# Mutating a helical minibinder against a Bacteroidota cytochrome c

Target, a Bacteroidota cytochrome c or one domain of it: MITGTLLAAIAGLAWAPAQDKKLEESKARGKELYAELCITCHLADGKGMAGAIPPLAGSNYFLKNPAKAIQAIKYGLNDPIKVNGVEYSTPMAAQNISDEEIADVTTYILNTWGNKGKLITVKDVEKVKK

Starting minibinder, 73 residues: SLEKRIRRNKRIAEDIEEMKRVLRRRMERVVEEGGPDAAERMEDLFNELEVVKAMLRVQKRKVRALEEELARQ

Backbone model:
Amino acid sequence: MITGTLLAAIAGLAWAPAQDKKLEESKARGKELYAELCITCHLADGKGMAGAIPPLAGSNYFLKNPAKAIQAIKYGLNDPIKVNGVEYSTPMAAQNISDEEIADVTTYILNTWGNKGKLITVKDVEKVKK
Amino acid sequence: SLEKRIRRNKRIAEDIEEMKRVLRRRMERVVEEGGPDAAERMEDLFNELEVVKAMLRVQKRKVRALEEELARQ
């Protein structure tokens, strides 16, 4: 009884966390990248600075189209955008980091502060063109 | 490595310097072009520039802290 129950519990726990583990590992790497690359401008809470630095937390611009977040990090953002009804025009330079790093930091952004997104993969980043 | 982090963070500081230059050039253009809303546009750009200058100060402190950490190793 104990042996059978333990094997079933171990198998279920190992299989179920595998999907969550991949997302959480990407978020963890992305959190470190965010702290190094993004936090100065977008802040720890992702709220940015009203009128100058757009929020990432609750951003309808990025949550509706994750490819726009990837594009901004990969190639920069020099055109005005509207985020949650507010226009932002401060330029943002390309972050000149690897596609793997873009995937991880974008995963963090899209899955933190109450944002509900998906795991962003290297393939997702590769698809985004200027 | 700590050296790679320093190089990366120096590049971010240079990018913020470029943001400053772009905003200053936009302010010059508002002065040259004028128009009925020039004063409002200048105020907005000035506020954006002040935010970017604050970001640059924070980023430069981050670079200095990393350089000091390297020096302790």

The site combines a helical stretch of the target, including E36, L37, T40 and C41, with loops around A52 and from S89 to N96. Binder helix 1 runs from target E36, L37 and E101 along the latter loop, while helix 2 meets target T90, A52, C41 and T40.

All structures and outcomes here are computed, not measured. Each step is compared with the reference, the best design so far.

## Step 1: Q59M

What happens when a glutamine on helix 2 becomes methionine?

Prediction: Q59M is expected to hurt. Binder Q59 hydrogen-bonds to target T40, a role methionine fills poorly. The variant cannot be placed reliably on the target, so blaming that bond is an inference.

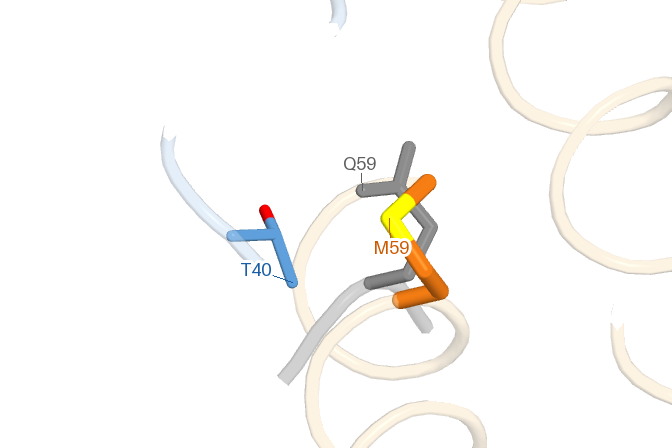
Q59M beside target T40, with the old side chain gray, the new one orange and target residues blue. Only one of the repeated predictions is pictured each time, with dashes for its possible hydrogen bonds; the text counts only contacts that most of the models share.

## Step 2: K62Y

Can tyrosine stand in for lysine further along helix 2?

Prediction: K62Y is predicted to be harmless, though no gain, and the reference stays. Binder K62 hydrogen-bonds to the backbone of target A35 and E36, whereas Y62 finds no lasting partner. Binder R8 also loses its salt bridge to target E101, but new packing on target T40, T90 and A52 may compensate.

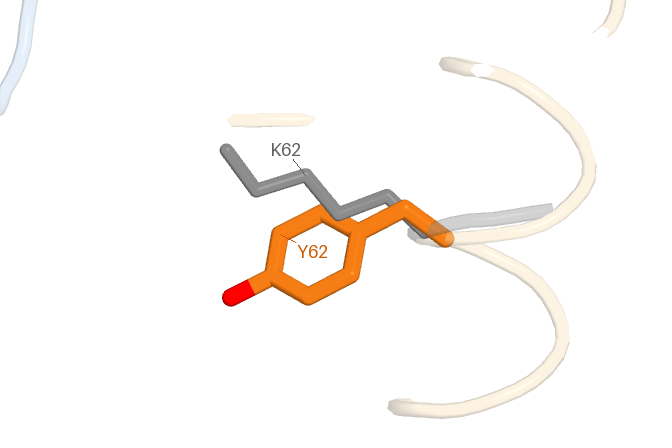
K62Y, with the old binder superimposed on the new pose and no target residue near enough to draw.

## Step 3: R26S

What if an arginine on helix 1 shrinks to serine?

Prediction: R26S is predicted to weaken binding. Binder R26 donates a hydrogen bond to the backbone of target S89. Serine is probably too short for this, though the variant yields no trustworthy pose to inspect.

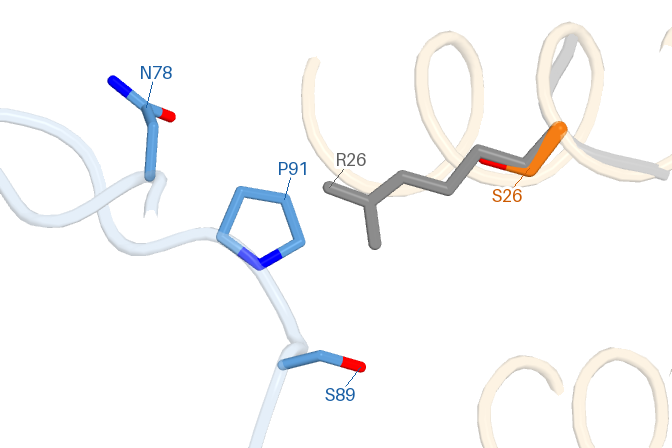
R26S superimposed on the earlier design's pose, near target N78, S89 and P91.

## Step 4: N47Y

How does tyrosine fare in place of asparagine on helix 2?

Prediction: N47Y is expected to enhance affinity greatly, and it enters the reference. Binder N47 has no consistent partner, but Y47 hydrogen-bonds to the backbone of target A50 and lies against G51 and A52. These small residues leave the loop backbone accessible, which plausibly suits a flat ring with a polar tip. Binder E48 also gains contact with target A52, while binder N9 loses its bond to target E36.

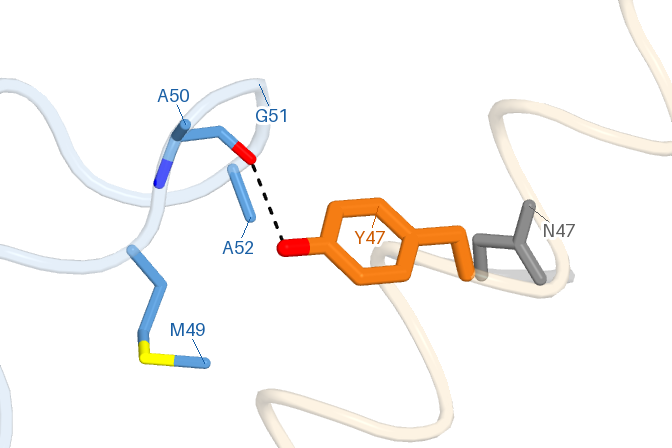
N47Y beside target M49, A50, G51 and A52.

## Step 5: E48D

Does it matter if the neighboring acid is a carbon shorter?

Prediction: E48D is predicted to be harmful. Both acids rest against target A52, but only glutamate hydrogen-bonds to target T90. With charge unchanged, reach is the likely difference.

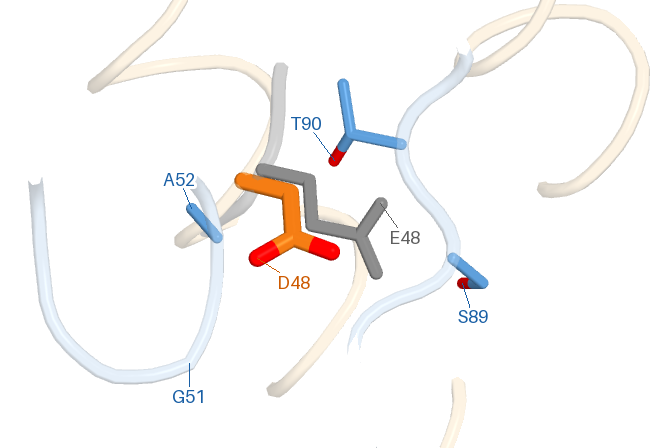
E48D with target G51, A52, S89 and T90.

## Step 6: Y47L

Could leucine do the job of the binder's new tyrosine?

Prediction: Y47L is expected to reduce affinity sharply. Leucine keeps neither the bond to target A50 nor the packing on G51 and A52, and binder R8 loses its salt bridge to target E36. Hydrophobicity alone seems insufficient here.

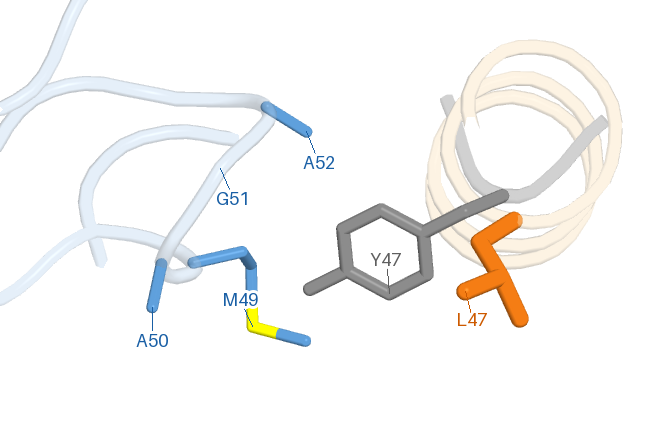
Y47L beside target M49 through A52.

## Step 7: A54M

What comes of lengthening an alanine on helix 2 to methionine?

Prediction: A54M is expected to help and is carried forward. Binder A54 makes no regular target contact, and M54 only grazes target M49. Two flexible, nonpolar side chains are compatible, but so light a touch hardly explains the gain.

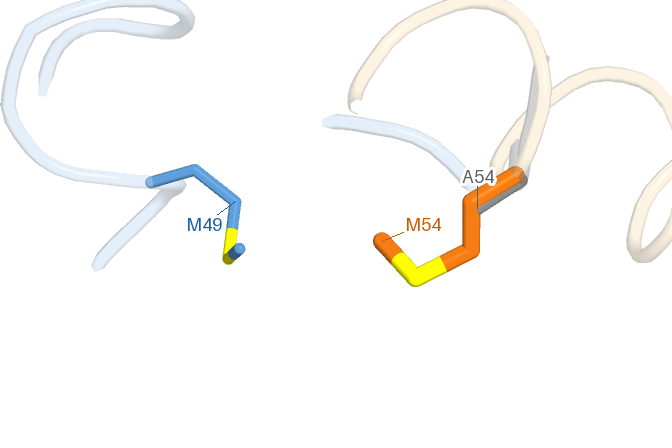
A54M near target M49.

## Step 8: E48F

How would an aromatic ring do at binder position 48?

Prediction: E48F is predicted to be very harmful. Phenylalanine still meets target A52 but gives up the bond to T90. Binder Y47 also leaves target G51, and binder I16 leaves target C41, suggesting that the bulky ring disturbs the wider fit.

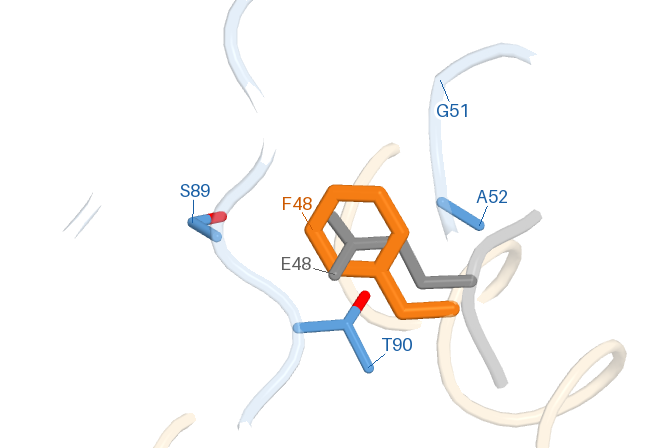
E48F with target G51, A52, S89 and T90.

## Step 9: N9A/D44S

What if one side chain on each helix gets smaller?

Prediction: The pair is predicted to strengthen binding, and both mutations join the reference. Binder N9 only brushes target E36, while A9, D44 and S44 have no persistent target contact. Binder R8 also stops packing against target E36. These contacts do not explain the gain, and neither mutation can be credited alone.

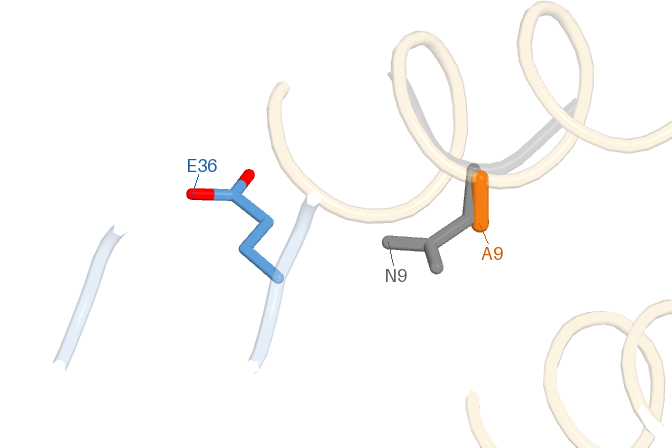
N9A near target E36.

## Step 10: Y47H

Can histidine, another polar ring, replace binder Y47?

Prediction: Y47H is expected to reduce affinity. Histidine preserves the backbone bond to target A50 but loses the packing against G51 and A52. The bond appears to be only part of tyrosine's contribution.

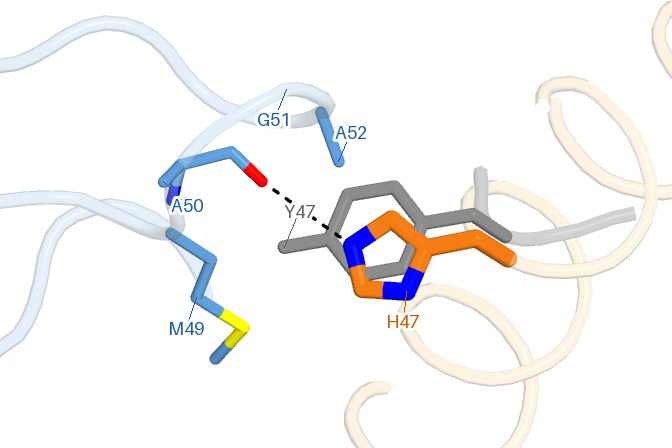
Y47H beside target M49 through A52.

## Step 11: D15K

What does reversing a charge at position 15 of helix 1 do?

Prediction: The reversal is expected to hurt. Binder D15 rests on target A93; lysine keeps that contact, adds target Q95 and bonds to the backbone of A94. Meanwhile, binder K62 loses its backbone bond to target E36. The cause is unclear, but extra local contacts need not improve a design.

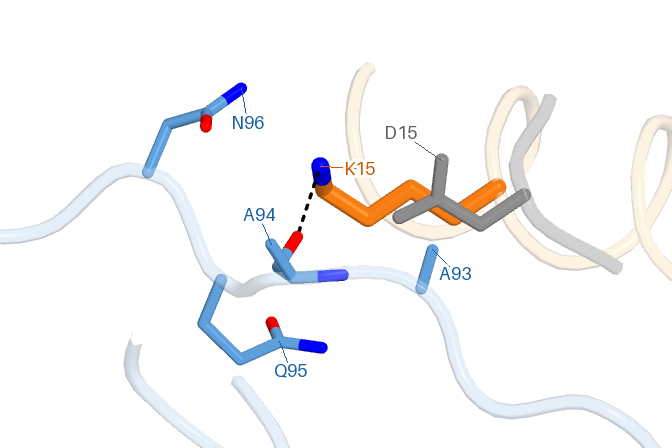
D15K with target A93, A94, Q95 and N96.

## Step 12: R26W

Would tryptophan serve in place of binder R26?

Prediction: R26W is predicted to be harmful. The ring leans on target S89 without arginine's backbone hydrogen bond, and binder K62 loses its bond to target E36. Taken with R26S, this suggests a need for a long, flexible donor.

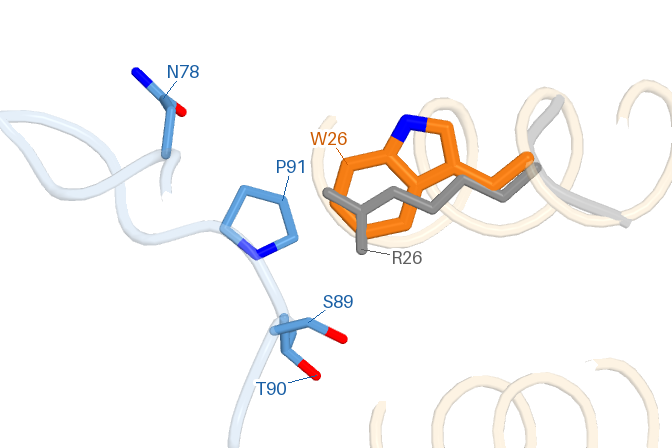
R26W with target N78, S89, T90 and P91.

## Step 13: E48V

What about a small, branched side chain at binder position 48?

Prediction: E48V is expected to leave affinity about unchanged, so the reference keeps E48. Valine retains target A52 and replaces the hydrogen bond to target T90 with packing. Threonine offers both a hydroxyl and a methyl group, so either kind of contact may serve.

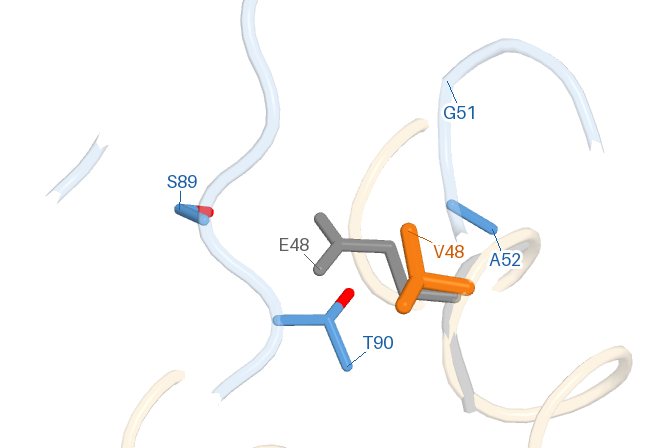
E48V with target G51, A52, S89 and T90.

## Step 14: D15P

How does helix 1 respond to proline in place of aspartate?

Prediction: D15P is predicted to weaken binding severely. Packing on target A93 gives way to glancing contact with A93 through Q95, and binder K62 loses its bond to target E36. Proline lacks the backbone NH that a helix uses and may distort this one.

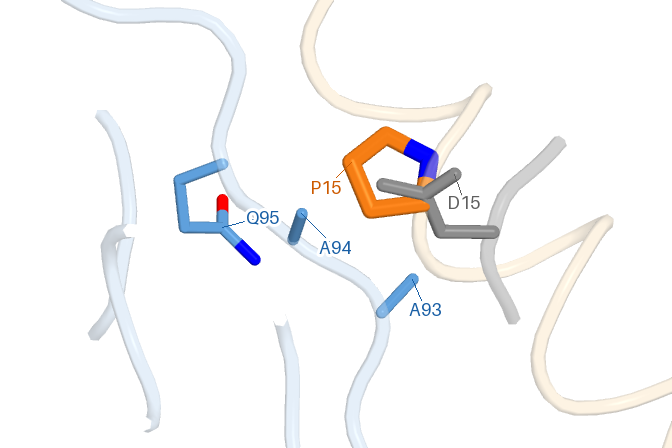
D15P with target A93, A94 and Q95.

## Step 15: E48L/Q59R

What if leucine and arginine arrive together on helix 2?

Prediction: Together they are expected to hurt badly. Binder R59 keeps a bond to target T40 and adds one to the E36 backbone, while binder L48 holds target A52 but loses T90. Binder I16, Y47 and V51 all shed packing. Losing T90 fits the earlier pattern, but either mutation could be responsible.

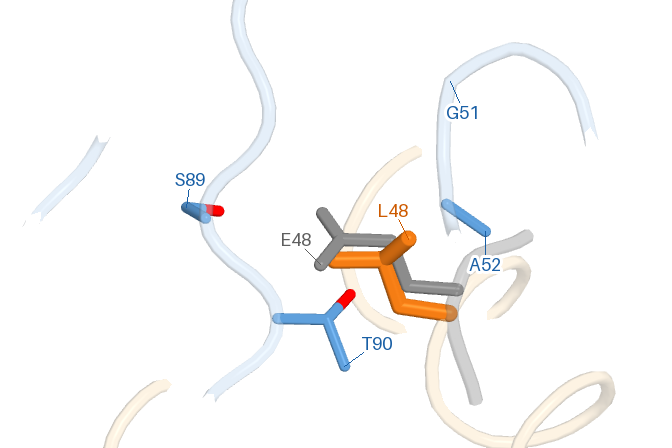
E48L with target G51, A52, S89 and T90.

## Step 16: V51A

Does trimming a valine on helix 2 make a difference?

Prediction: V51A is expected to reduce affinity. Binder V51 spans target M49 and A52, whereas alanine reaches only M49. Binder M54 and M55 settle against target M49, apparently without making up for the missing methyl groups.

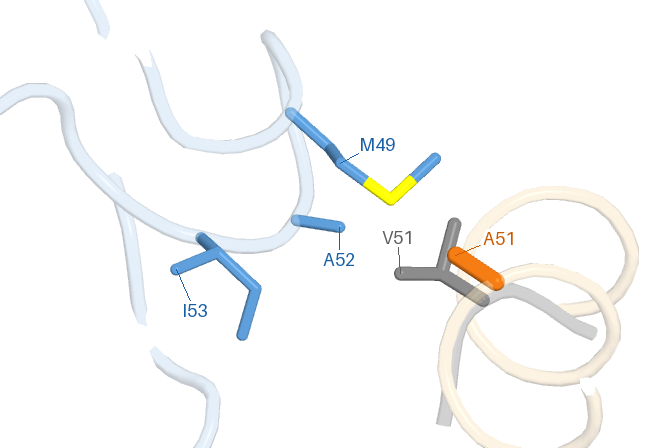
V51A with target M49, A52 and I53.

## Step 17: M55Q

Can a polar side chain of similar length replace binder M55?

Prediction: M55Q is predicted to be strongly harmful. Methionine nestles against target C41 and I53; glutamine keeps C41 and bonds to its backbone but loses I53. The bond probably cannot repay the cost of placing an amide in a nonpolar patch.

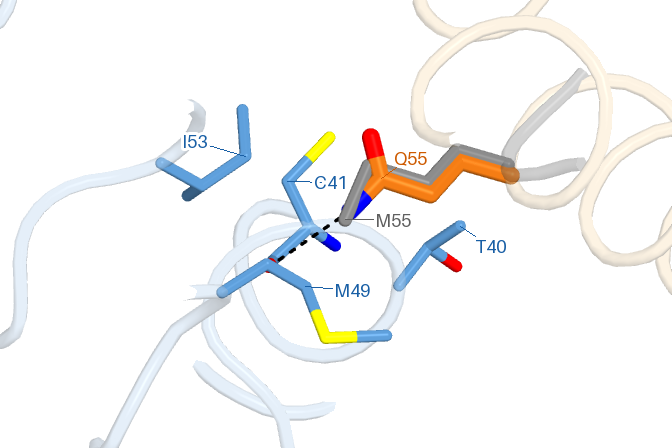
M55Q with target T40, C41, M49 and I53.

## Step 18: R25E

What follows from swapping positive for negative at position 25 of helix 1?

Prediction: R25E is predicted to be harmless but brings no clear benefit, and the reference stands. Neither side chain engages the target steadily, which may explain the tolerance.

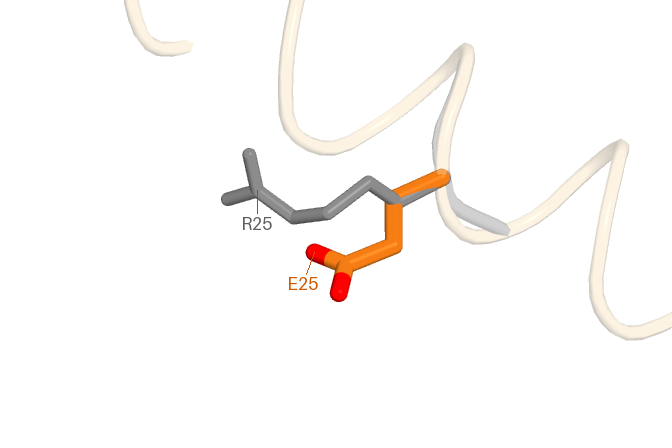
R25E, with no target residue near enough to draw.

## Step 19: Y47V

How does valine fare at binder position 47?

Prediction: Y47V is expected to hurt. Like leucine, valine gives up the bond to target A50 and the packing on G51 and A52, presumably for lack of both a ring and a donor.

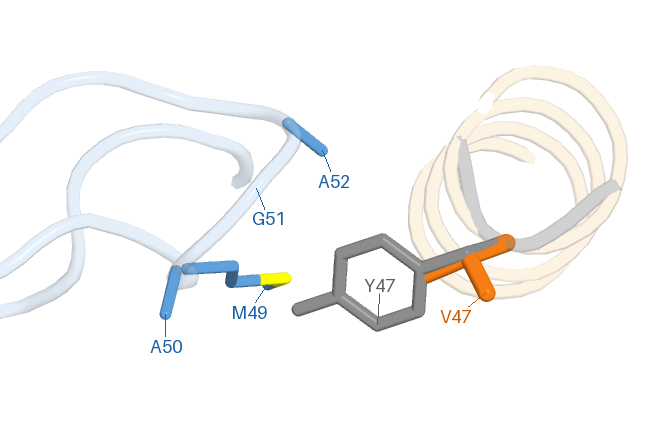
Y47V beside target M49 through A52.

## The final design and what the target favors

The best design carries N9A/D44S/N47Y/A54M and is predicted to bind far more strongly than the start.

Final sequence: SLEKRIRRAKRIAEDIEEMKRVLRRRMERVVEEGGPDAAERMESLFYELEVVKMMLRVQKRKVRALEEELARQ

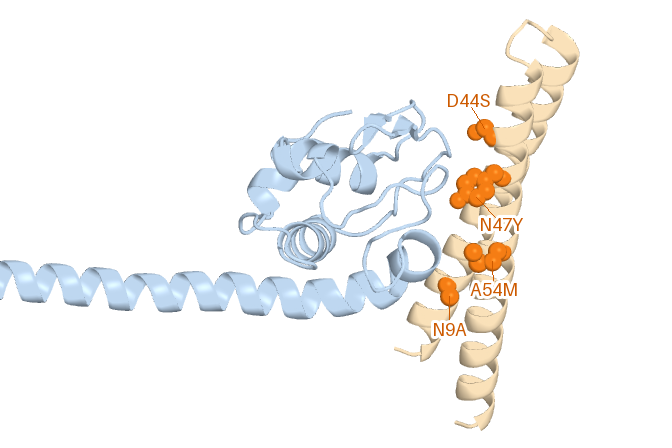
The final complex, with the target pale blue, the binder pale orange and mutated side chains as orange spheres.

The predictions favor a helix 2 that covers the target loop from M49 to I53. Binder Y47 supplies a ring and a backbone hydrogen bond, while V51 and M55 supply nonpolar packing. Binder position 48 does best with glutamate or valine, which both keep contact with target T90. Methionine at binder position 54 and the N9A/D44S pair are also favored, for less evident reasons.

Elsewhere, the predictions prefer binder R26 as a long donor to the target S89 backbone, binder Q59 as a polar partner for target T40, and binder D15 beside target A93. They argue against replacing the binder's tyrosine at 47 with something smaller, losing target T90, trimming binder V51, making position 55 polar, or placing lysine or proline at 15.